Target, a phosphohydrolase from Clostridia (possibly a single domain of the protein): MSDNPNEILTWGGVSVDPFSPLPEQIDIRDISHSLSLLCRANGHIDHFYSVAQHCLACEREAAARGLGKRIRLYCLLHDASECYISDLIRPIKRRFPLYSEGESRLQQVIFQALGAGQPNPDEWQQVGEIDDCMLYHEFSLLRGIHLFDREPVRFAPLTCEFEQPAAVEAKYLEQYHILSGR

Starting design, a 67-residue minibinder: MTVEELKALLAETFERVRRRKRAAGASEADEERDLEAYANFLAFLAEQSPEDQREALRTMIRRLERQ

The predicted pose of the binder on its target:
Amino acid sequence: MSDNPNEILTWGGVSVDPFSPLPEQIDIRDISHSLSLLCRANGHIDHFYSVAQHCLACEREAAARGLGKRIRLYCLLHDASECYISDLIRPIKRRFPLYSEGESRLQQVIFQALGAGQPNPDEWQQVGEIDDCMLYHEFSLLRGIHLFDREPVRFAPLTCEFEQPAAVEAKYLEQYHILSGR
Amino acid sequence: MTVEELKALLAETFERVRRRKRAAGASEADEERDLEAYANFLAFLAEQSPEDQREALRTMIRRLERQ
């Protein structure tokens, strides 16, 4: 165990302070493993659907919209910080600005370490639009509710069926290598 | 419509929109981005079942027609 109280120990055995990470501490295998075991929506859905499944769905939707590997990679990685700090729901997060600041820095280091570069504002907006689209359809499928009045157009098939975490982990990692060239 | 008929309709629709955008002042860079997106969409289609291909094609044609 690390002597530093601010560090966590990752699945791959890396000691890292999530709010002061170094690029060499970021490992895609830790990310794929962790995200395949983290449930969306704090579990307020009818069966297990992982953060990794959500990210894969976002990436497929980007592909279906004709977007290039750069945007697809941002979609795949957009929630990767949750590997290190979990997701904090917005009503709580807004009261902890240091968490939001640390999350942003961590995500920047993740993008750098994993060869994605940094999205410009237009690229990040596209990722957000896809994320909102997938959020709507996931809640429709997993909860039977409609989060917004206007249904976003979805190009890619989406079922949100349960998938074994190990299978999702493998898909996530494979897709990362395809998109990043690494 | 068959996948091939929908692909032909998509190609026709894309070219009509491309010509309209050019007449409206679209740059060469704008056209290159649209052509790249078109090629990427076709690569995505190749990985889908025929039923999913038809649905994606209808959706893309409708999107282009609104432009």
């Amino acid at each position: 165990m690390s002597d530093n109280p601010n560090e966590i120990l990752t699945w791959g055995g890396v000691s890292v302070d999530p709010f002061s990470p170094l690029p060499e501490q970021i490992d895609i295998r830790d990310i794929s493993h962790s995200l395949s075991l983290l449930c969306r929506a704090n579990g307020h859905i009818d069966h297990f659907y992982s953060v990794a499944q959500h990210c894969l769905a976002c990436e497929r939707e980007a592909a279906a919209r004709g977007l290039g590997k750069r945007i697809r990679l941002y979609c795949l990685l957009h929630d990767a910080s949750e590997c290190y700090i979990s997701d904090l729901i917005r009503p709580i997060k807004r009261r902890f600005p240091l968490y939001s600041e640390g999350e942003s820095r961590l995500q920047q280091v993740i993008f750098q370490a994993l060869g994605a570069g940094q999205p410009n504002p237009d690229e990040w907006q596209q990722v957000g639009e896809i994320d909102d689209c997938m959020l709507y359809h996931e809640f429709s499928l997993l909860r039977g509710i409609h989060l917004f009045d206007r249904e976003p157009v979805r190009f890619a098939p989406l079922t949100c069926e349960f998938e074994q975490p190990a299978a999702v982990e493998a898909k996530y990692l494979e897709q990362y290598h395809i998109l990043s060239g690494r | 419509m068959t996948v091939e008929e929908l692909k032909a309709l998509l190609a026709e629709t894309f070219e009509r929109v491309r010509r309209r955008k050019r007449a409206a002042g679209a740059s060469e860079a704008d056209e290159e981005r649209d052509l790249e997106a078109y090629a990427n969409f076709l690569a995505f289609l190749a990985e889908q079942s025929p039923e999913d291909q038809r649905e994606a094609l209808r959706t893309m044609i409708r999107r282009l027609e609104r432009q």

The site had two parts. One was the end of a target helix carrying R60, A63, A64 and R65, which ran into a loop at G66, L67 and G68. The other was a mostly nonpolar loop from V153 to P157, with the ring of F155 as its largest hydrophobic feature. All structures here were predicted, and every effect on binding was a computational judgment from the modelled interface, with nothing measured.

The starting binder used its second and third helices. On helix 2, N40 lay against target G66 and hydrogen-bonded to its backbone, while F44 packed on target A63, A64 and A156. On helix 3, D52 rested on target P157, and T59, M60 and R63 gathered around target F155. Each mutant was made from, and compared with, the best design up to that point, called the reference. Mutated positions always refer to the binder.

The first mutant changed A to L at position 56, on helix 3, where the alanine only grazed target F155. This was predicted to strengthen binding, and the mutant became the reference. The leucine reached target A64 and P157, one in each part of the site. A branched hydrocarbon suits such nonpolar partners, and it probably filled space that a methyl group had left empty.

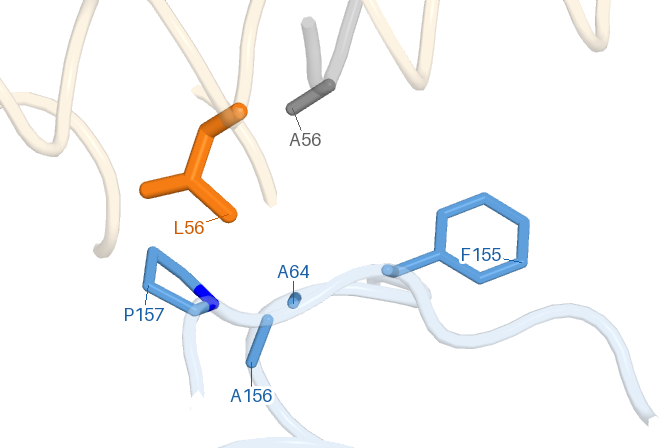
A to L at position 56 near target A64, F155, A156 and P157, with the old side chain in gray, the new one in orange and target residues in blue. These views use one predicted model apiece and draw its polar contacts as dashes; the text follows the consensus of the predictions, so the two can differ.

The next mutant combined F to R at position 41, F to R at position 44, E to T at position 55 and L to P at position 56. In the reference, F41 lay on target A64, F44 on A63 and A64, E55 on P157, and L56 on A64 and P157. Predicted affinity was far lower, so the set was dropped. The model could not place this binder with confidence. Charged side chains facing alanines and a proline inside a helix were both plausible causes, but their effects could not be separated.

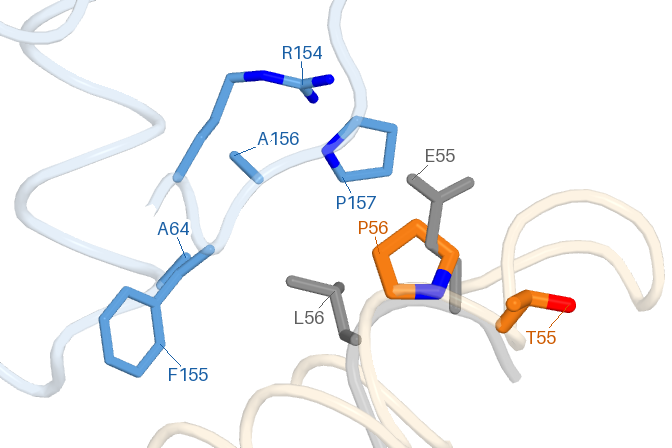
L to P at position 56 and E to T at position 55, overlaid on the reference pose near target A64 and R154 to P157.

Another set comprised A to Q at position 37, E to Y at position 55, L to F at position 56 and T to L at position 59. A37, on helix 2, had touched target G66, while E55 and L56 shared P157, L56 also met A64, and T59 leaned on F155. Together these mutations were predicted to diminish binding greatly, and they were not kept. No reliable binding mode emerged. Every replacement added bulk, so crowding was possible, though no single residue could be blamed.

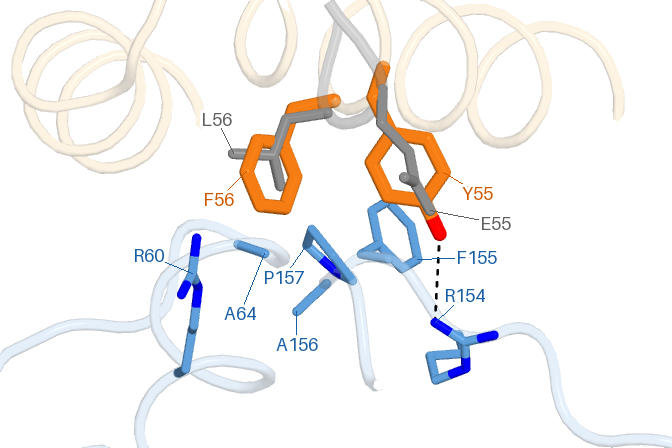
L to F at position 56 and E to Y at position 55, with target R60, A64 and R154 to P157.

Changing D to H at position 52 altered a helix 3 residue that rested against target P157. Predicted affinity was lower, and the aspartate stayed. The histidine still touched P157, but binder L56 left A64 and P157 for F155. The ring may have nudged the helix, although these contacts alone did not establish why the mutant fared worse.

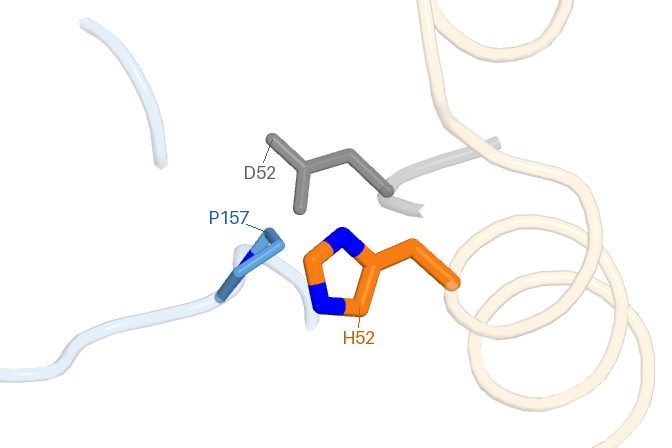
D to H at position 52 beside target P157.

The same aspartate, still against target P157, was then lengthened with D to E at position 52. This was predicted to weaken binding severely, leaving the reference unchanged. There was no trustworthy complex to inspect. Since glutamate kept the charge, the short reach or particular shape of aspartate seemed to matter, which also fitted the histidine result.

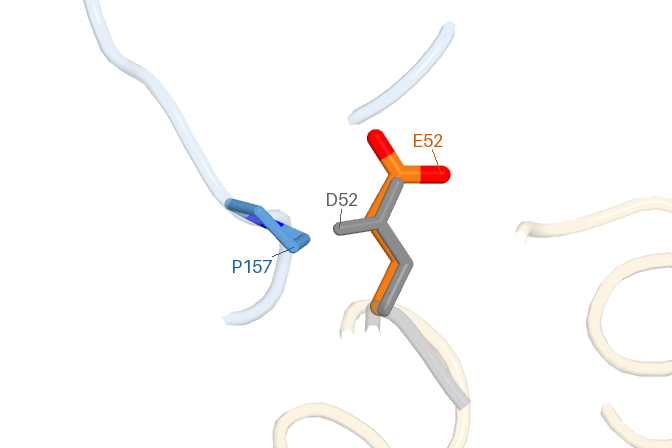
D to E at position 52, superimposed on the reference pose next to target P157.

With T to Y at position 59, a large aromatic replaced the small helix 3 residue that packed on target F155. Predicted affinity was much lower, and the mutation was discarded. The binder's placement became uncertain. An aromatic neighbor can suit a phenylalanine, but this position may have been too close to the target loop to hold a long, rigid side chain.

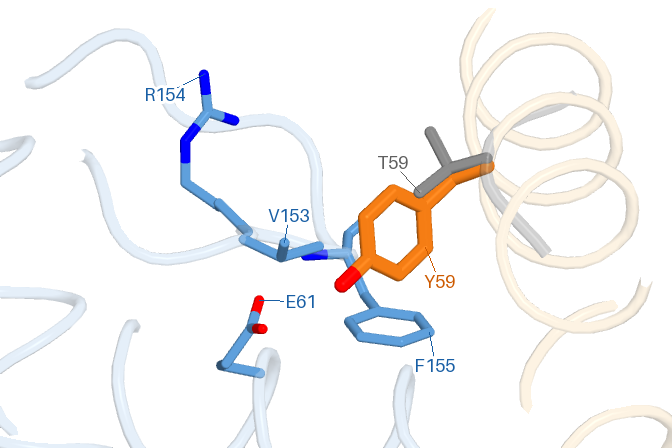
T to Y at position 59, laid onto the reference pose with target E61, V153, R154 and F155.

One helical turn along came R to Y at position 63, where the binder's arginine had also packed on target F155. The mutation was predicted to boost binding, and it joined L56 in the new reference. The tyrosine kept the F155 contact, while binder L56 moved from A64 and P157 onto F155. A flat ring was probably a better partner for the phenylalanine than a flexible, charged chain, and this position apparently had room for one.

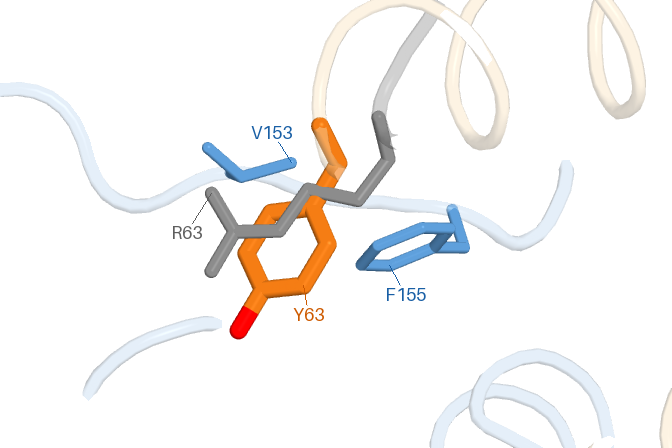
R to Y at position 63 alongside target V153 and F155.

T to L at position 59 was then tried alone, again replacing the threonine that lay on target F155. Predicted affinity was about the same, so the reference kept T59. The leucine touched both F155 and A156. Elsewhere, binder F41 picked up target A64, F44 picked up R60 and E55 picked up P157, while D52 lost P157 and L56 lost F155. Leucine seemed to fit where tyrosine had not, but the rearranged packing brought no clear net benefit.

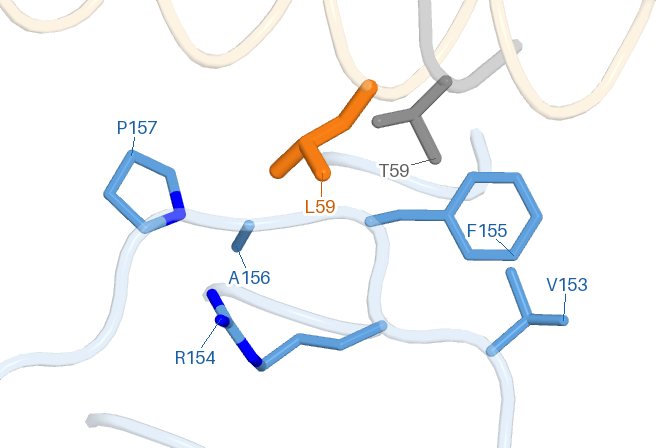
T to L at position 59 with the target loop from V153 to P157.

R to E at position 62 reversed the charge of a helix 3 residue that had no consistent contact with the target. Predicted binding was essentially unchanged, and the mutation was not adopted. The glutamate also stayed clear of the target, which probably explained why either charge was tolerated.

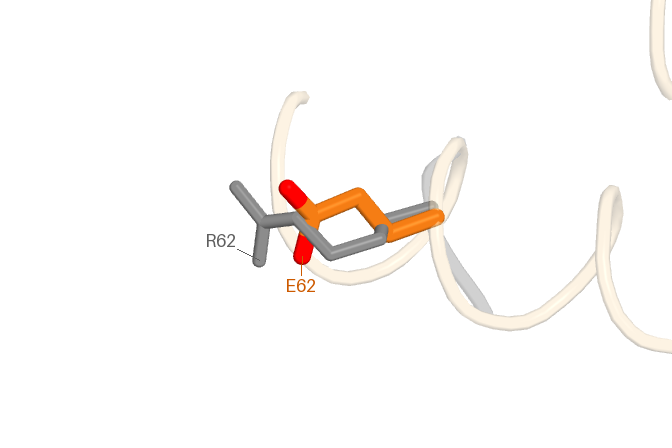
R to E at position 62, with no target residue near enough to be shown.

Back on helix 2, F to N at position 44 replaced the ring that covered target A63 and A64. This was predicted to weaken binding sharply, and F44 was retained. The model no longer settled on a convincing complex. Alanine side chains offer an amide nothing to hydrogen-bond with, so the smaller, polar residue likely gave up hydrophobic burial without compensation.

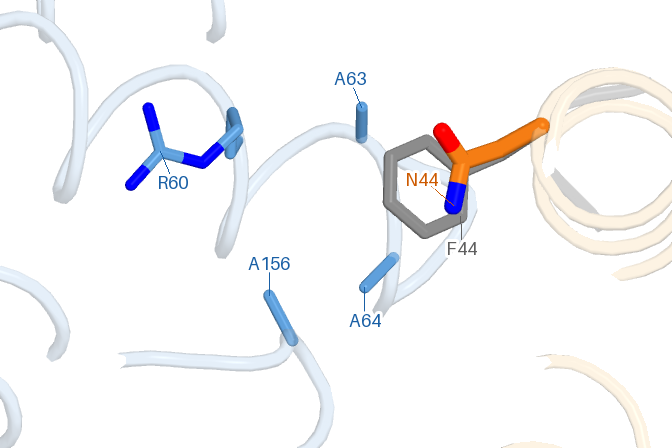
F to N at position 44, overlaid on the reference pose near target R60, A63, A64 and A156.

A to H at position 37 enlarged the helix 2 residue that sat against target G66. Predicted affinity hardly moved, and the reference stood. The histidine kept G66 and extended to L67. There appeared to be space for a modest ring, but touching more of the target did not in itself improve the prediction.

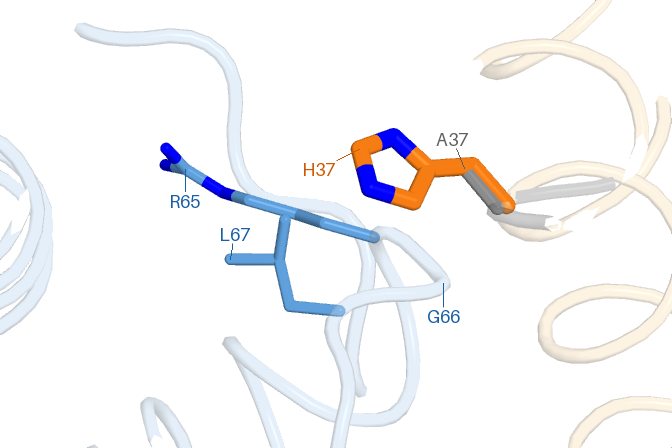
A to H at position 37 beside target R65, G66 and L67.

A combined mutant followed, with D to S at position 30, A to K at position 37, T to L at position 59 and R to E at position 62. Neither D30, on helix 2, nor R62 had a regular target partner, whereas A37 touched G66 and T59 touched F155. The combination was predicted to strengthen binding, and all four mutations were carried into the reference.

S30 and E62 remained off the interface, K37 lay on target G66, and L59 covered F155 and A156. Binder F41 gained A64, E55 gained P157 and L56 traded F155 for A156, while D52 largely let go of P157. L59 and E62 had each been neutral alone, and S30 and K37 were never tested singly. The gain could therefore have come from either of the latter or from the mutations acting together.

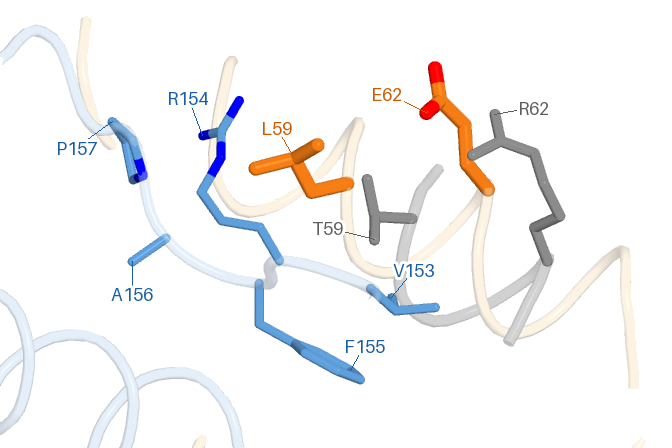
T to L at position 59 and R to E at position 62, shown with target V153 to P157.

N to S at position 40 shortened the helix 2 residue that packed on target G66 and hydrogen-bonded to its backbone. Predicted affinity fell steeply, so N40 remained. The mutant had no dependable pose. Glycine leaves its backbone accessible, and serine was probably too short to reproduce the bond and packing that the asparagine made there.

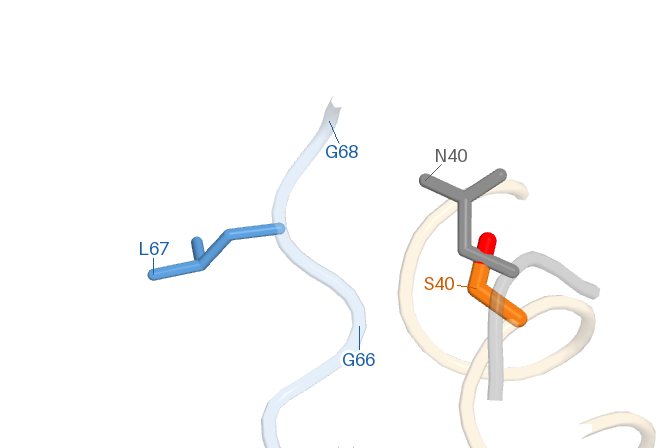
N to S at position 40, placed on the reference pose with target G66, L67 and G68.

Next door, F to S at position 41 removed a ring that packed on target A64. This was predicted to diminish binding greatly, and the phenylalanine was kept. The serine did hydrogen-bond to the backbone of target A64 and G66. However, helix 3 repacked, with binder E55 losing P157 and L56 losing A156 and P157, while D52 returned to P157 and L56 to F155. The new bonds apparently could not make up for the missing hydrophobic bulk.

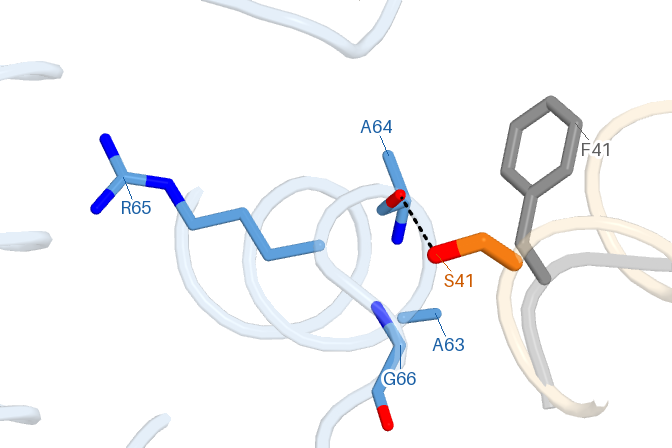
F to S at position 41 against target A63, A64, R65 and G66.

K to W at position 37 put an indole in place of the lysine lying on target G66. Predicted affinity was far lower, and the reference held. The tryptophan packed on target R65 and G66 and hydrogen-bonded to the R65 backbone. Meanwhile binder F41 lost A64, E55 lost P157 and L56 lost A156, with D52 moving onto P157 and L56 onto F155. As alanine, histidine and lysine had all been accommodated here, the larger ring system may have pushed the binder out of its preferred seating.

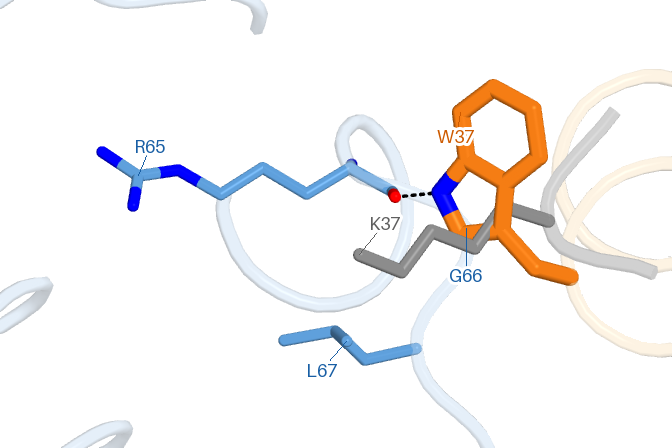
K to W at position 37 near target R65, G66 and L67.

A further mutant carried F to I at position 41, F to L at position 44, D to E at position 52 and R to M at position 66. F41 had packed on target A64 and F44 on A63 and A64, while D52 only brushed P157 and binder R66, on helix 3, only brushed V153. The set was predicted to weaken binding heavily and was rejected. No confident placement was found. E52 had already been very unfavorable alone in an earlier reference, so this did not show whether aliphatic residues could stand in for the phenylalanines.

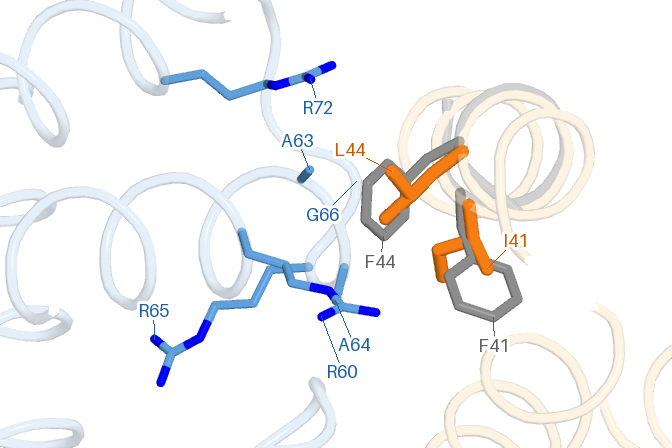
F to L at position 44 and F to I at position 41, superimposed on the reference pose with target R60, A63 to G66 and R72.

The best design overall was the one obtained by adding S30, K37, L59 and E62 to L56 and Y63. Its predicted affinity was far higher than that of the start, and its interface was modelled with confidence.

Final sequence: MTVEELKALLAETFERVRRRKRAAGASEASEERDLEKYANFLAFLAEQSPEDQRELLRLMIEYLERQ

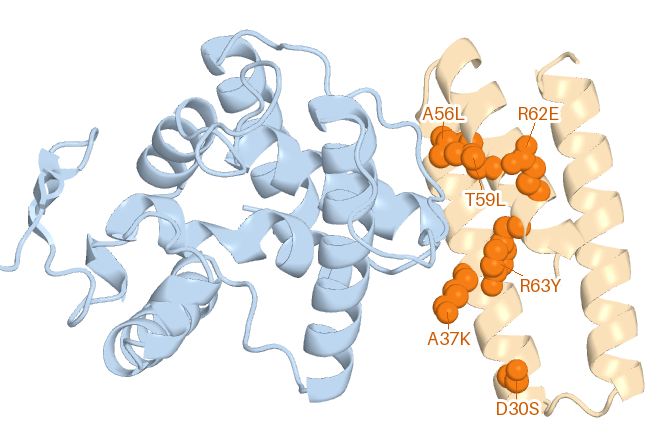
The whole final complex, with the target in pale blue, the binder in pale orange and side chains that differ from the start as orange spheres.

For this target, the predictions favored hydrophobic cover over both parts of the site, with a polar anchor beside it. On binder helix 2, that meant phenylalanines at 41 and 44 over the target's A63 and A64 patch, and asparagine at 40 bonded to the backbone of target G66. On helix 3, it meant leucine at 56 against target A156 and P157, and tyrosine at 63 on target F155. Binder L59 and M60 completed the packing around F155 and E55 lay on P157, though L59 was neutral alone and the other two were never varied singly. Position 62 accepted either charge, and position 37 tolerated small to medium or flexible side chains.

The predictions argued against small polar residues at 41 or 44, a shorter side chain at 40, tyrosine at 59, tryptophan at 37, and histidine or glutamate in place of D52, despite its limited contact. Extra contacts or hydrogen bonds were not favored when they came at the expense of the existing nonpolar packing.